Client: What are we starting from, and how does it sit?

Consultant: The target is a DUF424 family protein from a Candidatus Bathyarchaeota archaeon, possibly just one domain of it: MSKDFYMKEHAVGSTKIIGACDRELLGKTIRDETGLEVNVVERFYGGRLVDEEELLRSISDASSVNLIGNRVVKTVIEKGFGRMDNAKKIGGVMFMMIIRI

The starting design is an 89-residue minibinder: QYSFVFQFPVPPTNPKGFIKDFLKEIKELKKQFDEKFPKMDEEEIKKLKKKLKEKLSSQYKVIYEAYFKDKSKSGPSPEEVLKIILKLQ

Modelled complex:
Amino acid sequence: MSKDFYMKEHAVGSTKIIGACDRELLGKTIRDETGLEVNVVERFYGGRLVDEEELLRSISDASSVNLIGNRVVKTVIEKGFGRMDNAKKIGGVMFMMIIRI
Amino acid sequence: QYSFVFQFPVPPTNPKGFIKDFLKEIKELKKQFDEKFPKMDEEEIKKLKKKLKEKLSSQYKVIYEAYFKDKSKSGPSPEEVLKIILKLQ
């Protein structure tokens, strides 16, 4: 499978936090028509380049999953980790955060 | 295991707007919580709220490190955000 996503794992105590984005978005700034900006910062999203299978394995036990990009959000929703109506958009790009307890 | 949808204002492009947007997200998170657990035992609800607050706090620490610490951009400290999180009823 193609490695379409960047993914970074963050640990705070026992809390596993995933930042993941579409490959093409890392390091970019997404801007809407009002001038709001989203920076897809390497420090949060810029880990390994992964395929869908590795992405889904990693998020299966995560405390939170933080996604930006139309492909990564669609993939995660299709596998049952969230709903499309829970995603937000900026500049035509979907993003979503899910917390599990 | 329970799942909740929440968005920190990840990127805070406006420091004054961050707290406003965060409070809006907290209100929506509370709504999700209340809808999932309308009849649960009060002590069990208290435990789940504690877990949620801990995870929100941990999440914001990562955001703060990525976007605000050692940067020219301003944003609330983890302590400021924690005070707001602890008021989640």

The structures and binding changes here all come from computation on predicted interfaces, with nothing measured. Binder Y2, F4 and F6 form backbone hydrogen bonds with target I101, I99 and M97, pairing strand with strand. The binder's second helix runs across the target from I101, past S64 and N66, to F44. From its first helix, E25 forms a salt bridge with target K88.

Client: Tell me if F4L/K55I compromises binding.

Consultant: It doesn't; it is predicted to strengthen it, and this becomes the working design. In the binder's strand, L4 keeps the backbone bond to target I99 but loses phenylalanine's contact with I101. In the second helix, K55 touched target S63 and hydrogen-bonded to the R100 backbone; isoleucine gives up that bond and lies against S63 and I99. A nonpolar side chain plausibly suits this spot, though either mutation could be responsible.

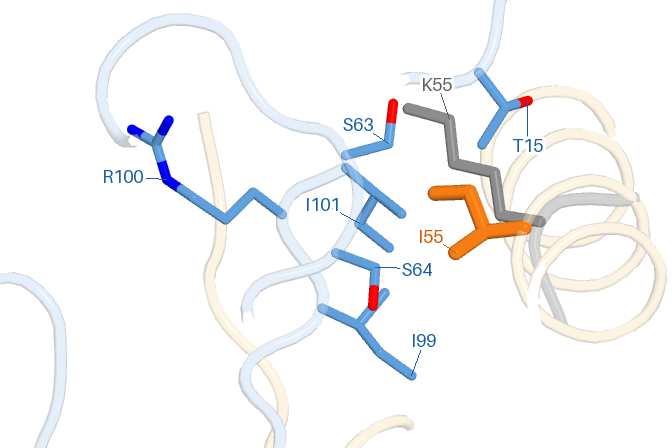
K55I beside target S63, I99 and R100, with the old side chain gray, the new one orange and target residues blue. Here and below, any dashes link polar atoms that lie close in one sampled model; the description keeps to bonds found in a majority of the models.

Client: Is L52W/V62H expected to be affinity-enhancing or affinity-reducing?

Consultant: Expected to be strongly reducing. Both lie in the second helix. Tryptophan at 52 trades leucine's contact with target I99 for I101. V62 rested against target H10 and F44, and histidine also reaches V12 and I17. Binder E25 loses its salt bridge. The larger rings may crowd the interface despite touching more of it.

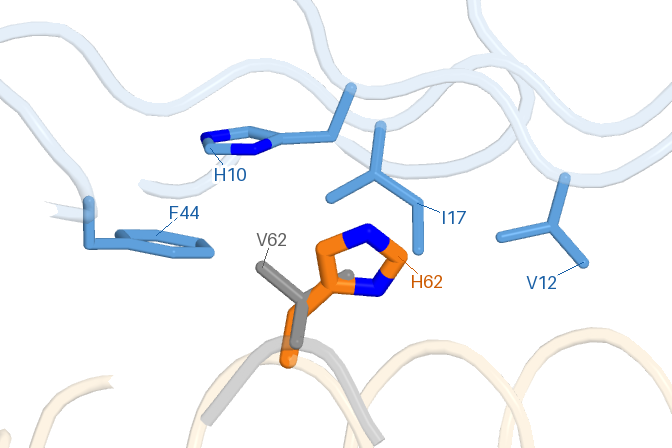
V62H among target H10, V12, I17 and F44.

Client: Does the S58M/Q59I variant show enhanced affinity over the working design?

Consultant: No, predicted affinity is diminished. Methionine at 58 meets target V12 and T15, as serine did. Q59, mid-helix, hydrogen-bonded to target S64 and N66; isoleucine adds contact with I99 but can make neither bond. Leaving those polar groups unpartnered is a likely cost.

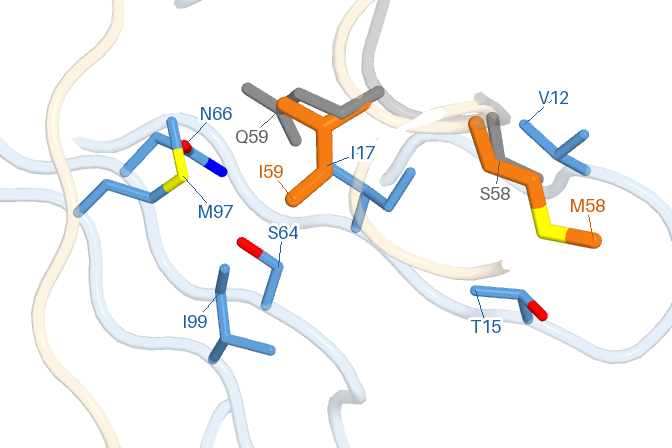
Q59I and S58M near target V12, T15, S64 and N66.

Client: Suppose Q1S/Q7N were present. Would this become a poorer binder of the target?

Consultant: No, it is modelled as about as good as before, so the working design stays. At the binder's tip, serine only grazes target R100, which glutamine lay against. In the loop after the strand, N7 keeps target K88, loses F95 and hydrogen-bonds to the N86 backbone, perhaps an even exchange.

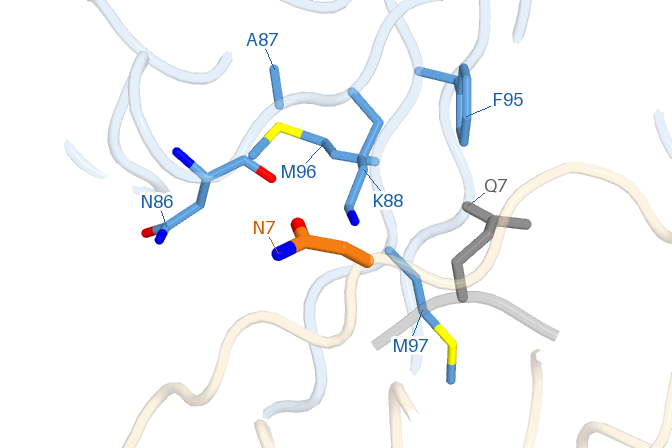
Q7N beside target N86, K88 and F95.

Client: Tell me if I55K/A66V compromises binding.

Consultant: Yes, predicted binding is compromised. The restored lysine regains its bond to the target R100 backbone and still touches S63 and I99, but brings a charge beside that nonpolar residue. Farther along the helix, valine keeps alanine's contact with target F44 and loses both the packing and the backbone bond with R43. Either change could account for the decline.

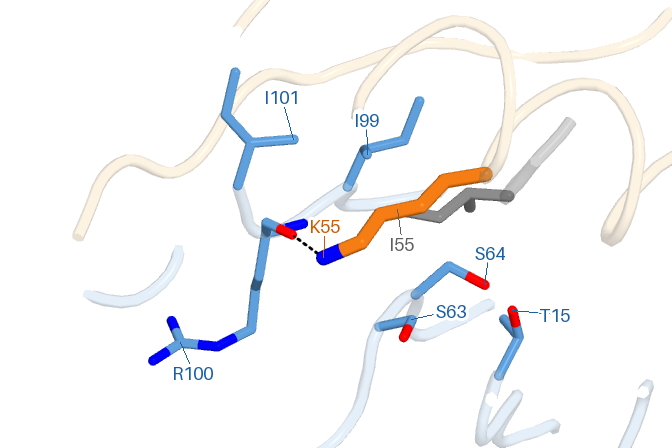
I55K beside target S63, I99 and R100.

Client: Is L4V/I55S expected to be affinity-enhancing or affinity-reducing?

Consultant: Expected to be reducing. V4 preserves the backbone bond to target I99, but S55 only skims S64 and I99, where isoleucine sat snugly against S63 and I99. Both side chains shrink, so I suspect too little nonpolar bulk remains around I99.

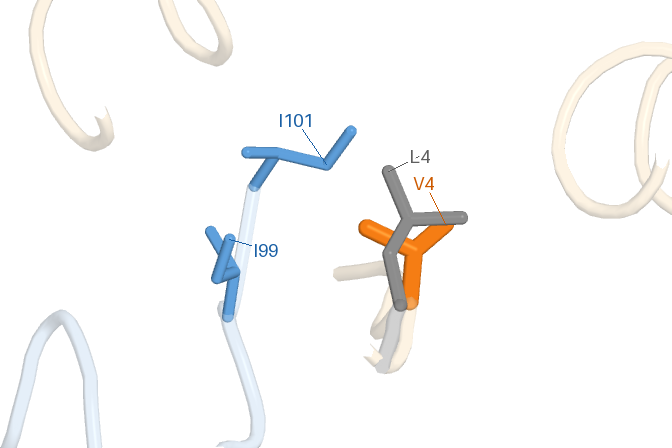
L4V next to target I99 and I101.

Client: Does Q1S/S58A show enhanced affinity over the working design?

Consultant: No, computed affinity is comparable. S1 hydrogen-bonds to target R100 in place of glutamine's packing. Alanine at 58 touches target V12 and T15 just as serine did, suggesting that the hydroxyl there is dispensable.

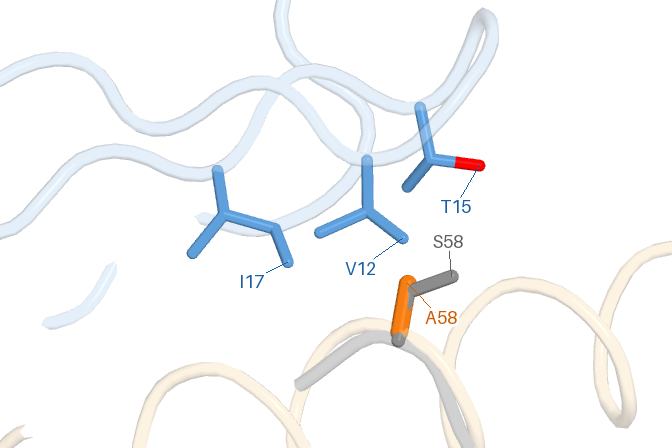
S58A facing target V12, T15 and I17.

Client: Suppose V10N/L52W were present. Would this be a poorer binder?

Consultant: Yes, a poorer one is predicted. Binder V10, in a loop, leaned on target V38, whereas the polar asparagine meets L36. W52 again shifts from target I99 to I101. Both variants carrying that tryptophan fall behind, which casts suspicion on it without isolating it.

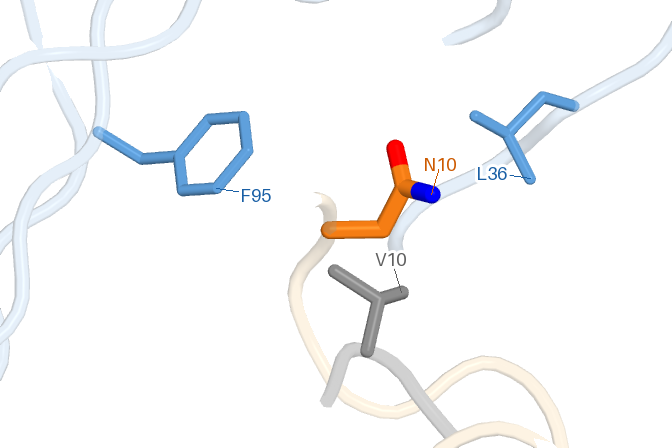
V10N with target L36 and F95, the old binder laid onto the new pose.

Client: Tell me if F6R/Y67A compromises binding.

Consultant: Yes, binding is compromised in the prediction. R6 retains the backbone bond to target M97 but loses phenylalanine's packing against M97 and I99, a greasy surface ill suited to a charge. At the end of the second helix, Y67 touched target N39 and V41 and hydrogen-bonded to the N39 backbone; alanine makes no lasting contact. Both losses could matter.

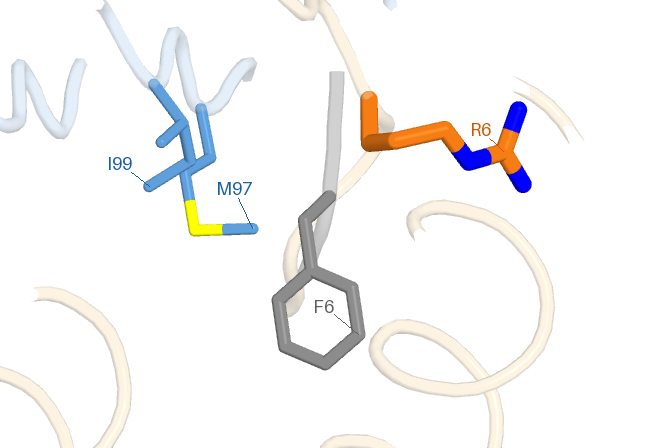
F6R beside target M97 and I99.

Client: Is S58V/A66W expected to be affinity-enhancing or affinity-reducing?

Consultant: Expected to be reducing. V58 keeps serine's partners, target V12 and T15. W66 touches target R43 but loses alanine's backbone bond to it and the contact with F44. The salt bridge from binder D70 to R43 also goes, as it did with A66V. This end of the helix may need a small residue to sit close.

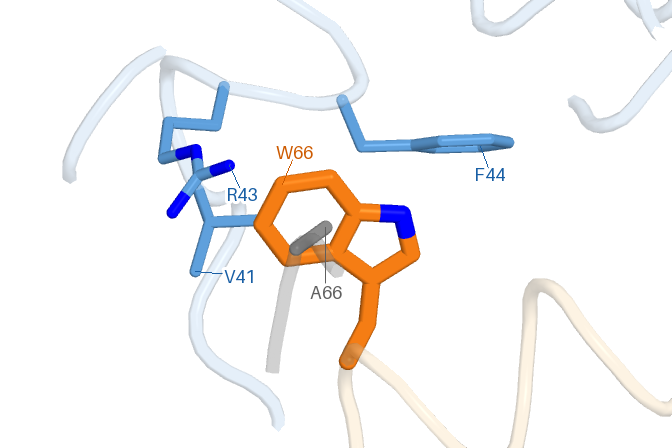
A66W near target V41, R43 and F44.

Client: Does V5Y/E54Q show enhanced affinity over the working design?

Consultant: Yes, predicted affinity is enhanced, and this is now the working design. In the binder's strand, valine touched target N86 and M96; tyrosine keeps both and extends to G82 and I98. In the helix, E54 just brushed target T15, and the uncharged glutamine brushes S14 and T15. The ring's broader coverage is the likelier explanation, although the two mutations aren't separated.

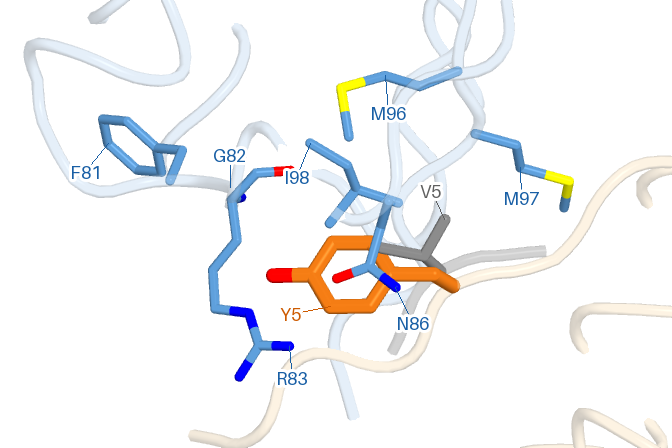
V5Y among target G82, N86, M96 and I98.

Client: Suppose Q1S/S3T were present. Would this be a poorer binder?

Consultant: No, it is expected to be about as good. S1 loosens the contact with target R100. Threonine at strand position 3 remains, like serine, at the fringe of target F81, I98 and I99, so its extra methyl seems to find little to do.

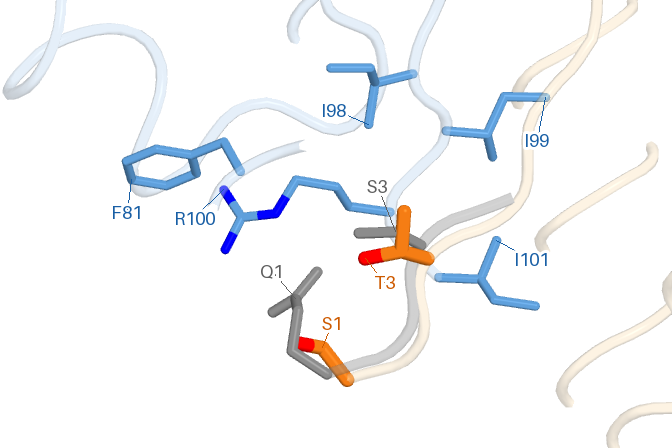
S3T and Q1S near target F81, I98, I99 and R100.

Client: Tell me if Q54K/E65D compromises binding.

Consultant: Yes, modelled binding is compromised. K54 turns a glancing contact with target S14 into a hydrogen bond, while D65, like glutamate, hardly reaches target R43. Those contacts don't explain the decline. Aspartate is generally less favorable in helices, which might contribute.

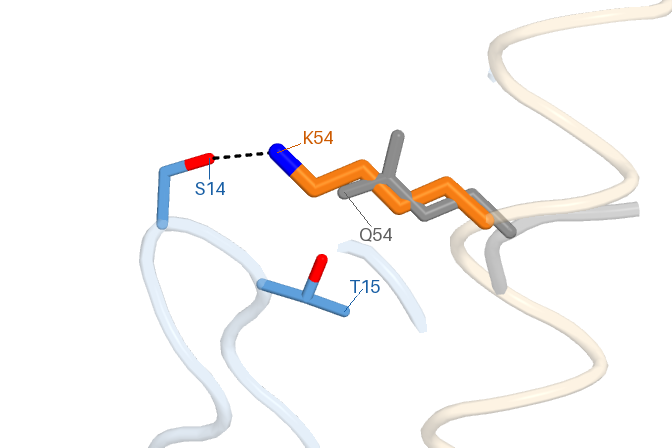
Q54K beside target S14 and T15.

Client: On this newer working design, is Q1S/S58A expected to be affinity-enhancing or affinity-reducing?

Consultant: Expected to be neither. A58 again keeps serine's contacts with target V12 and T15. This time S1 only grazes target R100 and I101, with no hydrogen bond, so that bond appears unimportant.

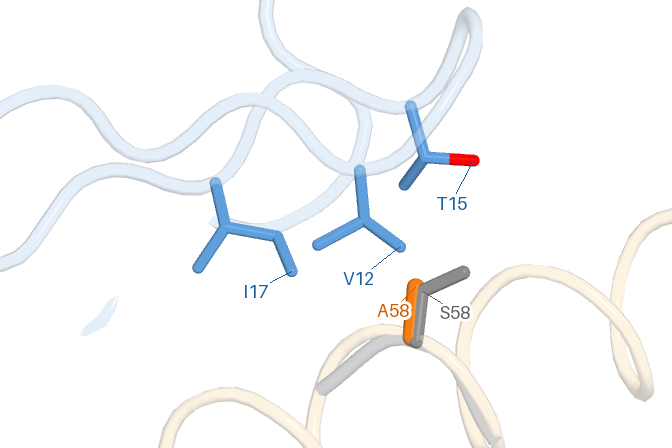
S58A alongside target V12, T15 and I17.

Client: Does Q7R/Q54N show enhanced affinity over the working design?

Consultant: No, it is predicted to be diminished. Q7 lay against target K88 and F95, but arginine makes only faint contact with N86 and K88, and binder E25 loses its salt bridge. N54 gains a hydrogen bond to target T15. A positive charge near K88 may cost more than that bond returns.

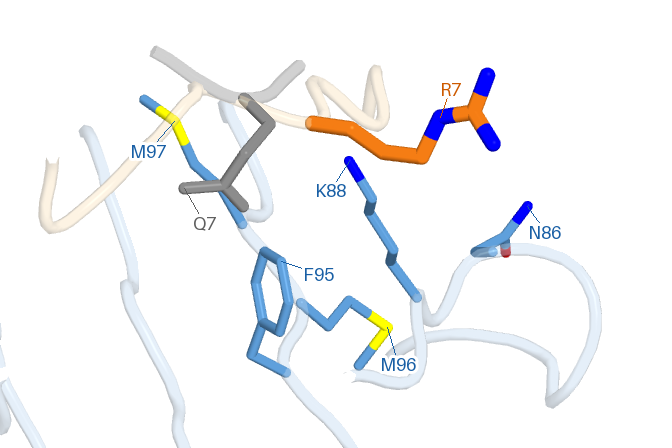
Q7R near target N86, K88 and F95.

Client: Suppose F33E/L48M were present. Would this be a poorer binder?

Consultant: Yes, by the prediction, a poorer one. F33, in the first helix, lightly touched target I101, and glutamate has no stable contact. M48, in the second, meets I101 as leucine did, but binder Y2 stops packing there. The new charge may disturb the nonpolar cluster around the target's last residue.

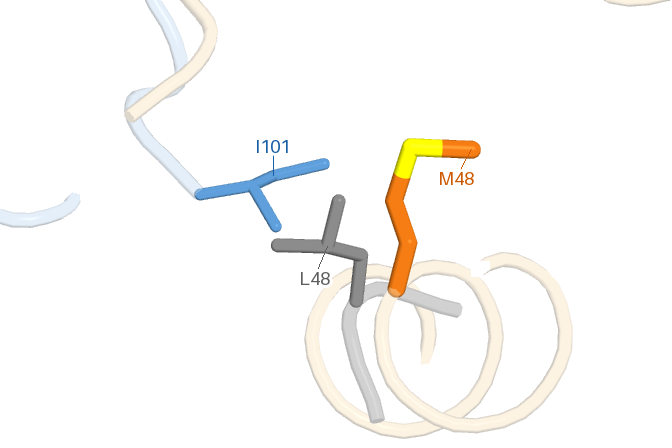
L48M against target I101.

Client: Tell me if Q1S/K27R compromises binding.

Consultant: No, predicted binding is intact, though no better. S1 again eases away from target R100. Position 27, in the first helix, has no persistent target contact as either lysine or arginine, and the swap preserves its charge.

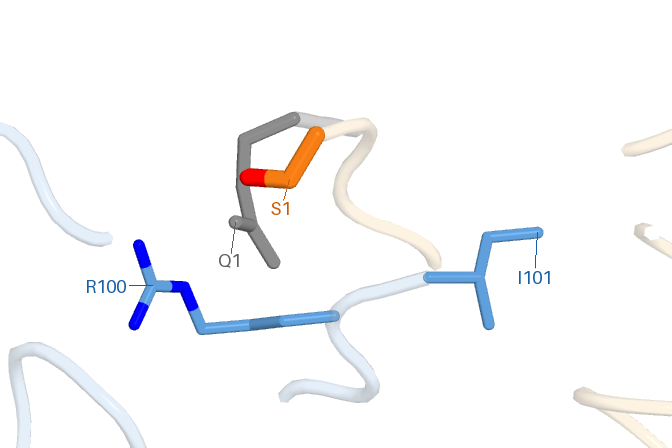
Q1S beside target R100 and I101.

Client: Is L29K/V62W expected to be affinity-enhancing or affinity-reducing?

Consultant: Expected to be sharply reducing. Like histidine earlier, W62 adds target V12 and I17 to valine's H10 and F44, so crowding is again plausible. Position 29 has no regular target contact before or after, but replacing a leucine with lysine could unsettle the binder's own fold.

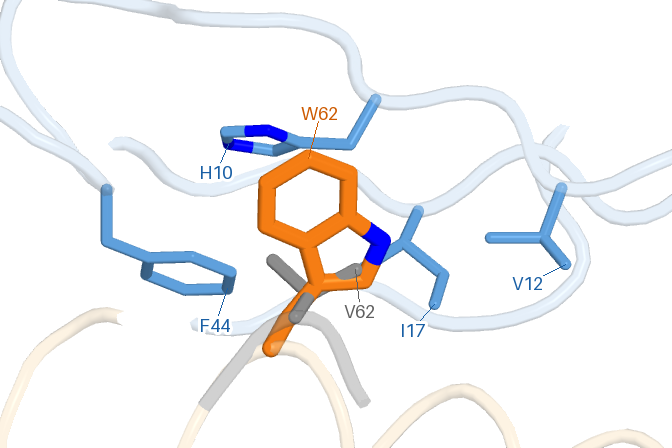
V62W among target H10, V12, I17 and F44.

Client: Does L4Y/E25Q show enhanced affinity over the working design?

Consultant: No, computed affinity is diminished. Y4 keeps the backbone bond to target I99 and the contact with I101 that leucine has in this design, while binder Y2 loses its packing on I101. Neutral Q25 gives up the salt bridge to target K88. The larger ring, the lost charge or both may be at fault.

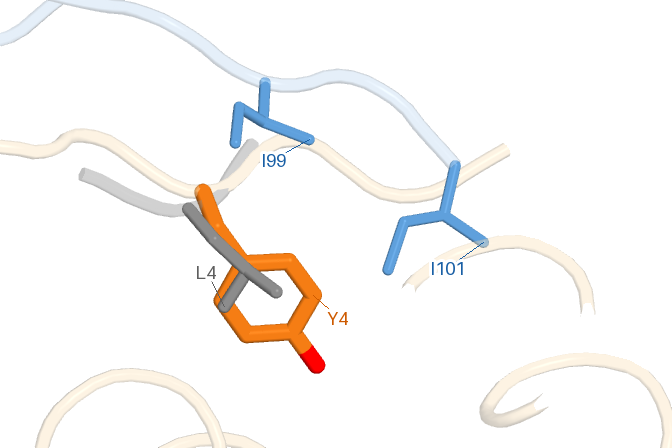
L4Y next to target I99 and I101.

Client: Which design is best overall?

Consultant: The one carrying F4L/V5Y/E54Q/K55I. Its interface is confidently modelled, and it is predicted to bind far better than the start: QYSLYFQFPVPPTNPKGFIKDFLKEIKELKKQFDEKFPKMDEEEIKKLKKKLKQILSSQYKVIYEAYFKDKSKSGPSPEEVLKIILKLQ

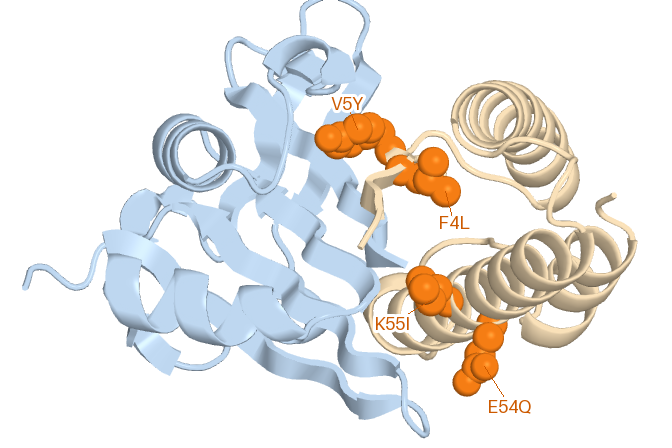
The whole final complex, with the target pale blue, the binder pale orange and the side chains that differ from the start as orange spheres.

Client: So what does this target want from a binder?

Consultant: The predictions favor a strand paired through binder positions 2, 4 and 6 with target I101, I99 and M97, surrounded by nonpolar side chains: leucine at 4, 48 and 52, phenylalanine at 6 and isoleucine at 55. Tyrosine at 5 covers target G82, N86, M96 and I98. They also favor specific polar partners, with binder Q59 meeting target S64 and N66, binder E25 meeting K88, and binder Y67 meeting the N39 backbone. Near target F44, compact residues fare best, valine at 62 and alanine at 66. Binder positions 1, 3 and 27 tolerate modest swaps, and 58 accepts serine or alanine.

They disfavor large rings at binder positions 52, 62 and 66, charges at 6, 29 and 33, arginine at 7, and losing nonpolar bulk around target I99. Since the mutations came in pairs, each individual preference is an inference, and extra contacts or hydrogen bonds alone don't ensure better predicted binding.